Designing an antibody Fv against cytochrome b561

The target was cytochrome b561 from Pseudomonadaceae, or possibly one domain of it.

Target sequence (residues written without a prefix): MIRFHGQAATHNAGLLIGRLCRHFHHKGSIETMEDGAQVRFDFGQCRMRAVAEHLLLDCQVADEPAGQRMRFVLEDHLLRFARHETLQLEWQAAPLEDDA

Starting Fv (heavy chain H: and light chain L:, each numbered sequentially): VH: EVQLQESGPSLVKPSQTLSLTCSVTGDSITDYFWSWIRKFPGNKLEYMGYIDEEDYPNYHPSLKSRISITRDTSKNQYYLQLNSVTTEDTATYYCARWGDGYWGQGTSVTVSS VL: DIVLTQSPATLSVTPGDSVSLSCRASQSIQFGLHWYQQKSHESPRLLIKYASDRMSGIPSRFSGSGSGTDFTLSINSVETEDFGMYFCQQSFKNSTTFGGGTKLEIK

This is the structural model for those sequences.
């Protein structure tokens, strides 16, 4: 299992989450929440949240090829949906284990 | 559930404007992106463009100077205009919802004198 | 423009045969390749998105693979309803183009 985070500064995080959910409902399971949504694909899952002036993505996939696919699919949709703003999607690895 | 239906003339003269309507039922066109695609004689498909959820179109570069895609959300319809047609524009025209594979049945348009 | 080259142009098979259809992109499109089927007198039907993601309701005998420039649509045990045209389509960044198609016909 591999976990990674994505984030982008945007005033429109809630709108972008809604668009992602509409465009993905044919492929995966969608679960809506107060602060966002969770999408389940065959190759992994992504929790999306609108927090302050940011879109936050928390992704979990089986392996690195699945991670490459997840990032590509999310970027392809988000950049297309937000073509009228400068959306910079930044990715960073996240540990699966917590060491306190 | 969502259904798309093309309508418009089947015959247009060269140099005129081709105008087509896509009528959508089952969903609101205020959501999603909405496309036009055409299929030439000989089975070649060309993606013409789409209109996004904010009324901004995206056009194929070769058509950019003569294409217009617009929508009327009160009628749940969107439109194709193609100016200055020639016989090379003879094709079956499809409307389609972007990204999820819902297409209309197509309408055949012949450009001829 | 990104050119998609499909091969073969025509594929003649007997029902029950397994087949592979090729789509090659003129430059890397990563996973941005999609497959459509168009049967006679019907509109195109989306089979597979992003190289390998089968759409809901598409039979499991259809599968897609590949990334970058080389992509394959596989049909295991072709059925009589599968005959028709198959198109690949790319939507990488600011470009959308179709391949020339492969006709799947009965031998």
């Amino acid at each position: 299992m591999i976990r990674f985070h994505g984030q982008a500064a945007t005033h429109n995080a809630g709108l972008l989450i809604g668009r992602l959910c509409r465009h993905f409902h044919h492929k995966g399971s969608i679960e809506t929440m107060e602060d966002g949504a969770q999408v389940r694909f065959d190759f992994g899952q992504c929790r999306m949240r609108a927090v302050a002036e940011h879109l936050l993505l928390d992704c979990q996939v089986a392996d690195e090829p699945a991670g490459q696919r997840m990032r590509f699919v999310l970027e392809d949709h988000l950049l297309r949906f937000a073509r009228h703003e400068t959306l910079q999607l930044e990715w960073q690895a996240a540990p699966l284990e917590d060491d306190a | 559930e969502v259904q798309l239906q093309e309508s418009g003339p089947s015959l247009v003269k060269p140099s005129q404007t081709l105008s087509l309507t896509c009528s959508v039922t089952g969903d609101s066109i205020t959501d999603y992106f909405w496309s036009w695609i055409r299929k030439f004689p000989g089975n070649k498909l060309e993606y013409m463009g789409y209109i996004d959820e904010e009324d901004y179109p995206n056009y194929h570069p070769s058509l950019k100077s003569r294409i217009s895609i617009t929508r009327d959300t009160s009628k749940n319809q969107y439109y194709l205009q193609l100016n200055s047609v020639t016989t090379e524009d003879t094709a079956t025209y499809y409307c389609a919802r972007w990204g999820d594979g819902y297409w209309g049945q197509g309408t055949s348009v012949t450009v001829s004198s | 423009d990104i050119v998609l080259t499909q091969s073969p142009a025509t594929l003649s098979v007997t029902p029950g045969d397994s087949v592979s259809l090729s789509c090659r992109a003129s430059q890397s499109i990563q996973f941005g390749l999609h497959w459509y089927q168009q049967k006679s007198h019907e509109s195109p039907r989306l089979l597979i998105k992003y190289a390998s993601d089968r759409m809901s309701g598409i039979p499991s005998r259809f599968s897609g693979s590949g990334s970058g420039t080389d992509f394959t649509l596989s049909i295991n045990s072709v059925e009589t309803e599968d005959f028709g045209m198959y198109f690949c389509q790319q939507s990488f960044k600011n470009s959308t183009t179709f391949g020339g198609g492969t006709k799947l016909e009965i031998k």

Every structure and binding outcome here came from prediction, and nothing was measured.

The first candidate carried H:Y102D in CDR-H3, where the tyrosine had no stable contact with the target. Against the starting design, which served as the current lead, the mutation was predicted to leave a far poorer binder. The aspartate made no stable contact either, and H:E54 moved from packing against R19 to pairing with R83. The tyrosine may have supported the Fv's own structure, but the contacts did not explain the loss.

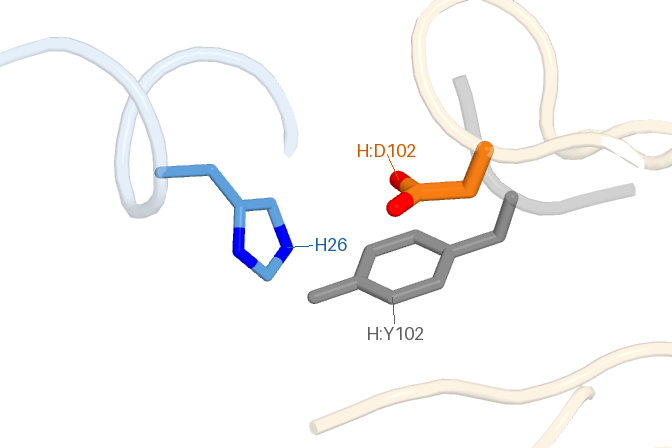
H:Y102D is shown with target H26, with the old side chain in gray, the new one in orange and target residues in blue. Here and below, any dashes link polar atoms that lie close in one sampled model; the discussion ignores those that don't recur across predictions.

The next mutation, H:Y50R in CDR-H2, replaced a tyrosine that grazed R80 and R83. Once it was introduced, the Fv became a much weaker binder in the prediction. It could not be placed on the target with confidence, plausibly because a positive charge now faced these arginines.

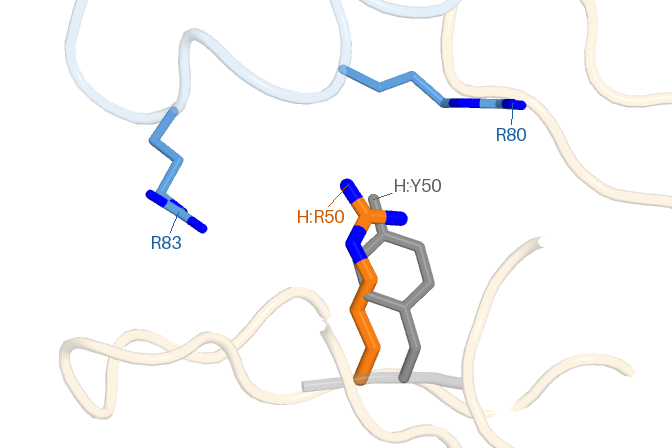
H:Y50R is shown with target R80 and R83.

H:Y32G removed a CDR-H1 ring that lay against R22 and H23. With this change, the Fv was expected to grip the target far more loosely than the current lead did. Glycine kept no lasting contact, so the mutation probably gave up a useful surface and supplied nothing in exchange.

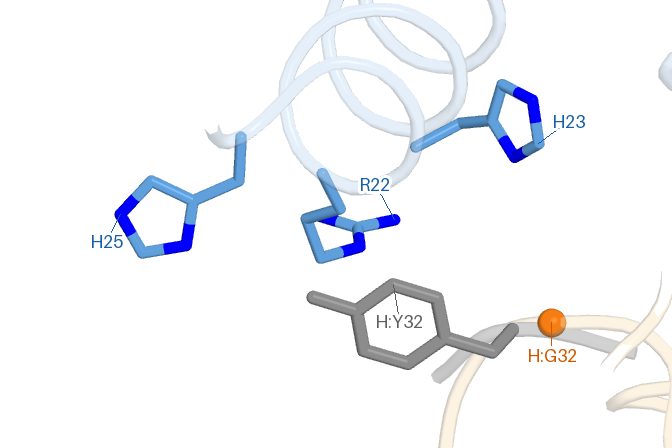
H:Y32G is shown with target R22, H23 and H25.

Another candidate combined L:G32L, L:D53S and L:S56A. L:G32 had only brushed F72, and L:S56 had brushed H26, whereas L:D53 rested against K27 and F43 and formed a salt bridge with R69. Relative to the current lead, the set was predicted to give a much poorer binder. No reliable binding arrangement emerged. Losing the salt bridge or crowding F72 with leucine could each have contributed.

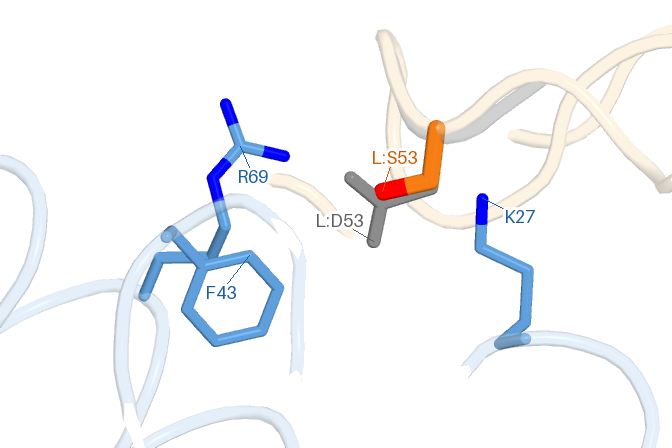
L:D53S is shown with target K27, F43 and R69, with the variant laid onto the earlier design's pose.

L:F92R changed a CDR-L3 phenylalanine that packed against F72. Once the arginine was in, the modelled binding became far weaker. The new side chain still reached F72, but a flexible, charged chain was probably a worse partner for that ring than another aromatic ring had been.

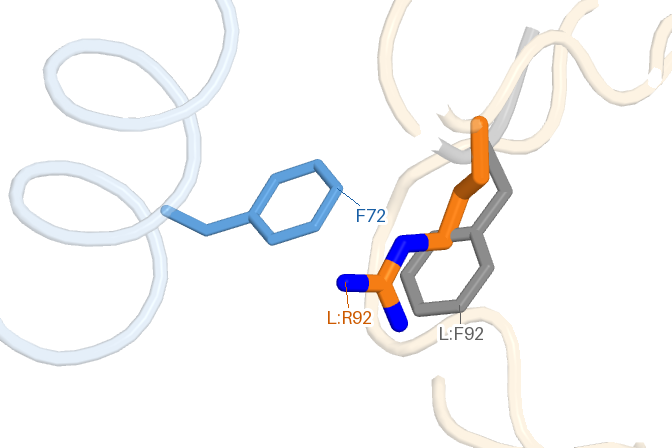
L:F92R is shown with target F72.

H:P57Y replaced a CDR-H2 proline whose backbone hydrogen-bonded to R83. The resulting Fv was computed to hold the target much more loosely than the current lead. The hydrogen bond disappeared and the tyrosine found no stable partner, although H:E54 gained a salt bridge with R83. Proline restricts the backbone, and it may have kept the carbonyl aimed at the arginine.

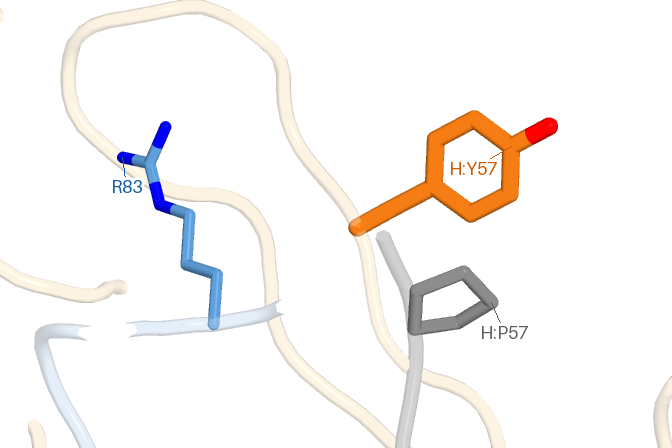
H:P57Y is shown with target R83.

H:P57T was then tested with L:F31Y and L:S52D. Besides the proline's bond to R83, this involved the packing of L:F31 against Q68, R69 and F72 and the hydrogen bond from L:S52 to R69. Against the current lead, the three were predicted to leave a far poorer binder. L:Y31 hydrogen-bonded to Q68 and kept F72 but no longer packed against R69, which formed a salt bridge with L:D52. H:T57 lost the bond to R83, a possible cause given the previous candidate.

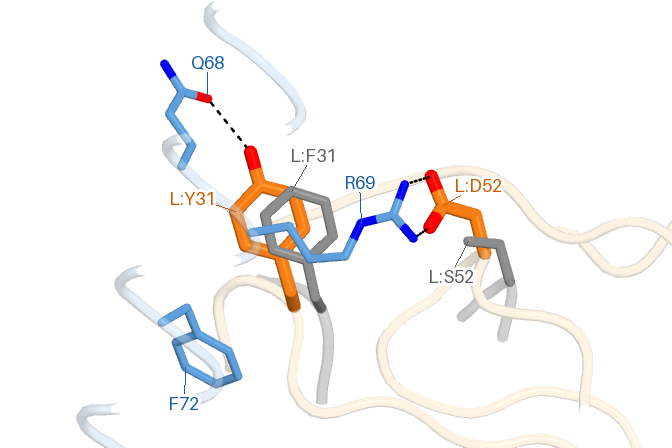
L:F31Y and L:S52D are shown with target Q68, R69 and F72.

H:Y50F, H:D52M and H:N58L came together in CDR-H2. H:D52 had formed a salt bridge with R83, while H:Y50 lightly touched R80 and R83, and H:N58 just reached R83. Once they were introduced, the Fv became a much weaker predicted binder. Its position on the target was uncertain. All three mutations removed polar groups, which likely left the arginines short of partners.

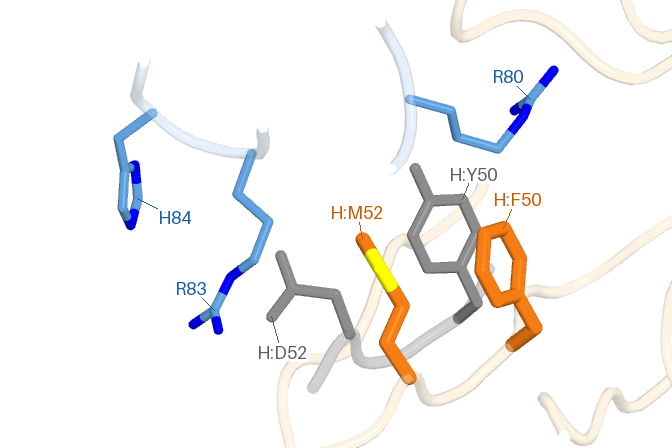
H:D52M and H:Y50F are shown with target R80, R83 and H84.

H:Y32G returned alongside L:G32A and L:S91D. The tyrosine had covered R22 and H23, the glycine had skimmed F72, and the backbone of L:S91 had hydrogen-bonded to R80. This candidate was expected to grip far more loosely than the current lead. The alanine packed against F72, and L:D91 kept the backbone bond but brought its negative charge close to D76. That repulsion may have added to the cost of H:Y32G, which had already fared badly alone.

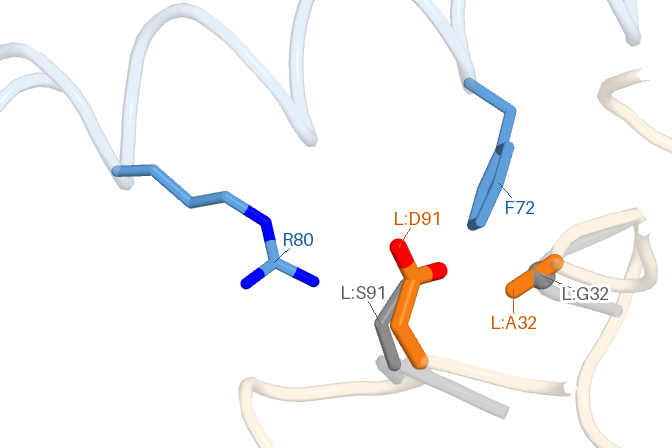
L:S91D and L:G32A are shown with target F72 and R80.

The next set was H:Y56S, H:P57L and L:S56R. H:Y56 had lain against R83 and H84, beside the proline bonded to R83, and L:S56 had scarcely reached H26. Compared with the current lead, the prediction was for a much poorer binder. L:R56 now packed against H26, but H:S56 only grazed R83, H:L57 had no stable contact, and H:W98 left H77. The losses around R83 probably outweighed the gain.

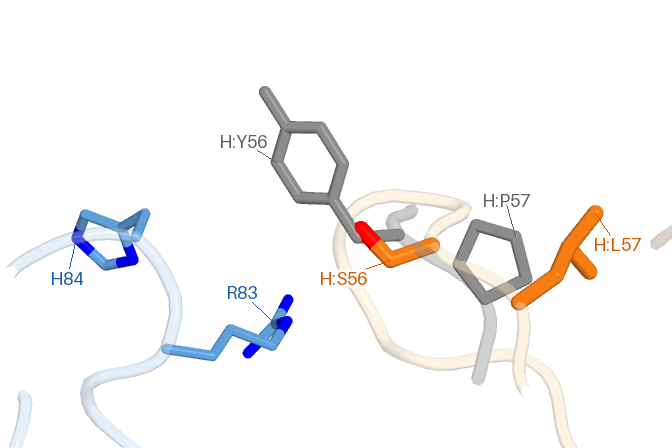
H:Y56S and H:P57L are shown with target R83 and H84.

H:P57D put an acid in place of the proline that bonded to R83. Once it was introduced, the computed binding became far weaker. The aspartate formed no salt bridge, and the backbone bond was lost again. Aromatic, polar, aliphatic and acidic replacements had now all lost that bond, suggesting that the position depended on backbone shape.

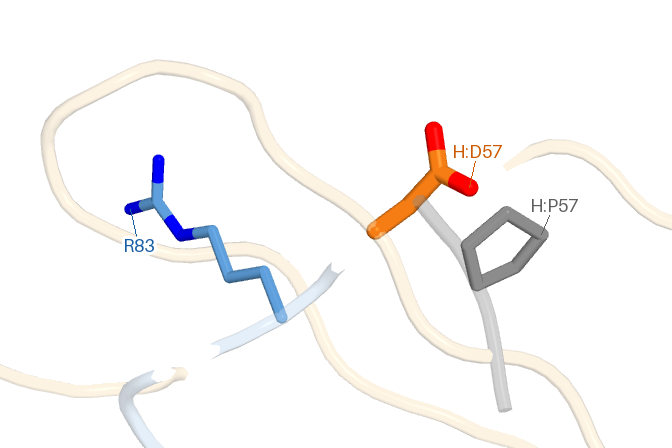
H:P57D is shown with target R83.

H:N58I changed the neighboring asparagine, which made only glancing contact with R83. With this mutation, the Fv was predicted to grip more loosely than the current lead, a clear drop but a milder one than before. Isoleucine had no lasting contact, and a branched hydrocarbon may have suited these charged surroundings less well than an amide.

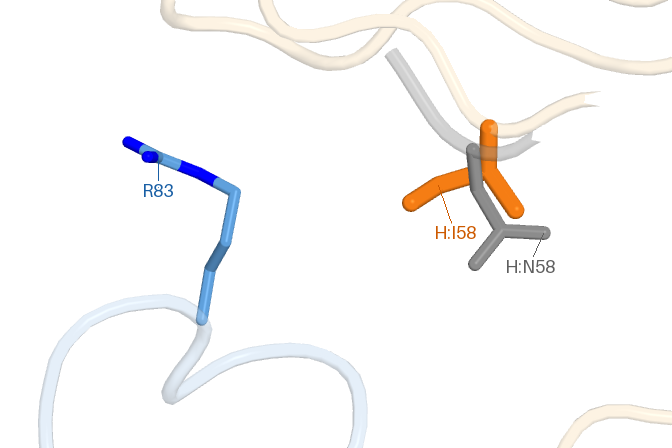
H:N58I is shown with target R83.

Another candidate combined H:Y32D, H:D52Q and L:Y50L. H:Y32 had packed against R22 and H23, and H:D52 had paired with R83. L:Y50, in CDR-L2, had covered F72, V73, D76 and H77 and hydrogen-bonded to the latter two. Against the current lead, the combination was predicted to leave a better binder, and it became the new lead with all three mutations carried forward.

The Fv shifted on the target. H:D32 formed a salt bridge with K27, and H:Q52 lay against R83 while hydrogen-bonding to it and to the backbone of R80. L:L50 kept only F72. H:D31 traded its salt bridge with R22 for a backbone bond to H23, H:E53 traded its bridge with R19 for a backbone bond to R83, and H:E54 paired with R83. The smaller leucine may have allowed the heavy chain to settle into this polar network, but no single mutation could be credited.

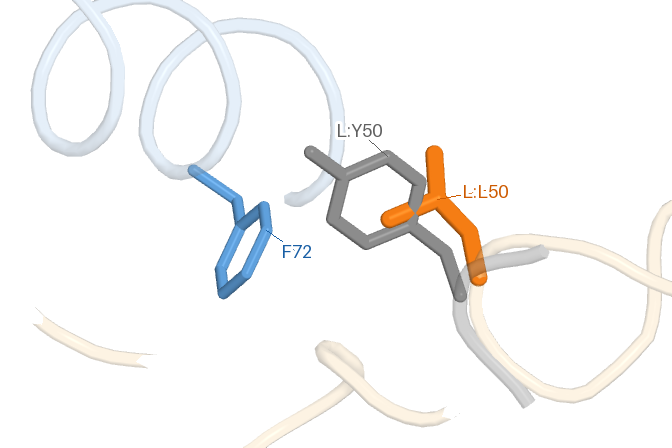
L:Y50L is shown with target F72, with the old binder laid onto the new pose.

H:D31G, H:F33H and H:Y56E were made on this lead. H:D31 had contacted R22 and H23, H:F33 had packed against H23, R80 and F81, and H:Y56 had lain along R83 and H84, hydrogen-bonding to H84. Once they were introduced, the Fv became a far weaker binder in the model. It shifted again, and glycine only skimmed R22. H:H33 bonded to the backbone of R80 and H:E56 paired with R83, but H:D32 lost K27 and H:Q52 lost its bond to R80. The new polar contacts apparently did not repay those they displaced.

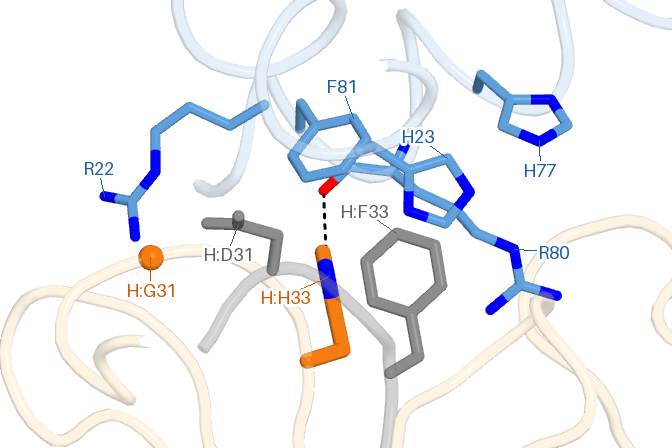
H:F33H and H:D31G are shown with target R22, H23, H77, R80 and F81.

H:Q52D and L:L50Y restored two starting residues and were joined by H:I29V. The glutamine had engaged R80 and R83, the leucine had touched F72, and the isoleucine had no stable target contact. This Fv was expected to grip much more loosely than the current lead. H:D52 regained its salt bridge with R83, and L:Y50 its hydrogen bonds to D76 and H77, but the pose moved and H:D32 lost K27. The aspartate's bridge therefore seemed to depend on one or both of its companion mutations, although H:I29V clouded the comparison.

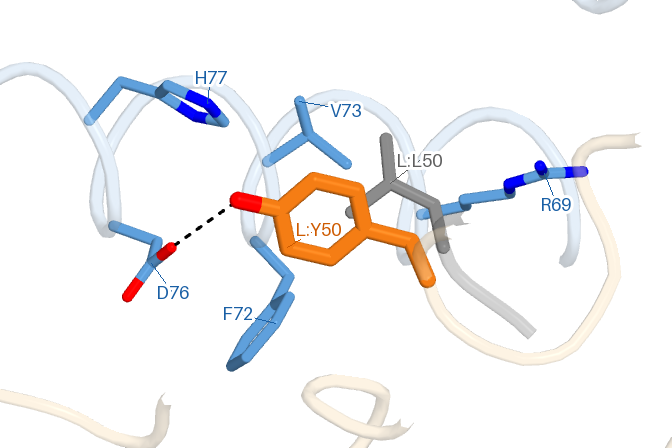
L:L50Y is shown with target R69, F72, V73, D76 and H77, with the old binder laid onto the new pose.

H:D32L changed only the aspartate that paired with K27. Against the current lead, it was predicted to leave a far poorer binder. No dependable pose was found. Leucine cannot form a salt bridge, and the result suggested that this charge pair anchored the shifted arrangement.

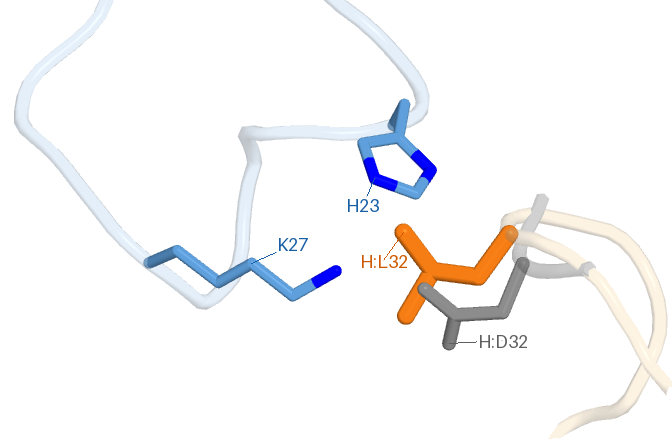
H:D32L is shown with target H23 and K27, with the variant laid onto the earlier design's pose.

L:T96S removed a methyl group from a CDR-L3 residue that just reached R80. Once it was introduced, the Fv became a tighter predicted binder, and this candidate took over as the lead. The serine had no stable contact with the target, so the contacts did not account for the gain.

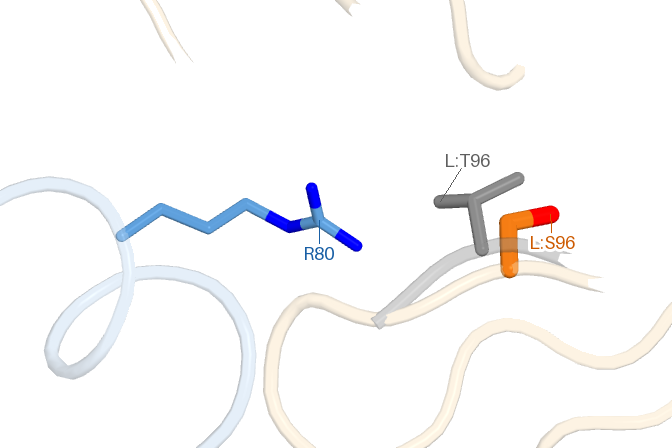
L:T96S is shown with target R80.

The best design overall thus carried H:Y32D, H:D52Q, L:Y50L and L:T96S. It was predicted to bind far better than the starting Fv, with a confidently modelled interface.

Final sequences: VH: EVQLQESGPSLVKPSQTLSLTCSVTGDSITDDFWSWIRKFPGNKLEYMGYIQEEDYPNYHPSLKSRISITRDTSKNQYYLQLNSVTTEDTATYYCARWGDGYWGQGTSVTVSS VL: DIVLTQSPATLSVTPGDSVSLSCRASQSIQFGLHWYQQKSHESPRLLIKLASDRMSGIPSRFSGSGSGTDFTLSINSVETEDFGMYFCQQSFKNSSTFGGGTKLEIK

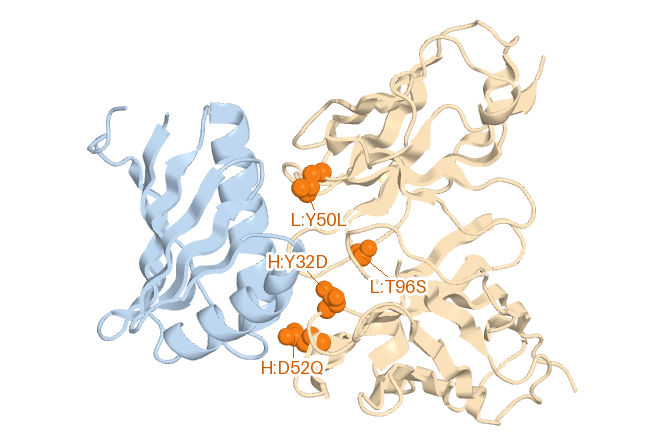
The whole final complex is shown with the target in pale blue, the binder in pale orange and the side chains that differ from the start as orange spheres.

For the target's basic residues, the predictions favored acids and hydrogen-bonding groups: H:D32 at K27, H:E53 at R22, H:E54 at R19 and R83, and L:D53 at R69. Around R80 and R83, the preferred design used the amide of H:Q52, with H:Y50 and L:N94 also hydrogen-bonding to R80. Aromatic side chains supplied much of the packing, with H:F33 against H23, R80 and F81, H:W98 against H77 and R80, and H:Y56 against R83 and H84. F72 was met by L:F92, L:Q30 and, in the company of H:D32 and H:Q52, a compact leucine at L:50.

The predictions also favored serine at L:96 and keeping H:P57, H:N58 and H:Y102, even though none was a prominent contact in the final complex. They argued against arginine at H:50 or L:92, against glycine or leucine at H:32, and against stripping polar groups from CDR-H2. Less certainly, they discouraged placing an acid beside D76. Added contacts often accompanied weaker predicted binding, so what this target seemed to reward was a set of side chains that all suited the same pose.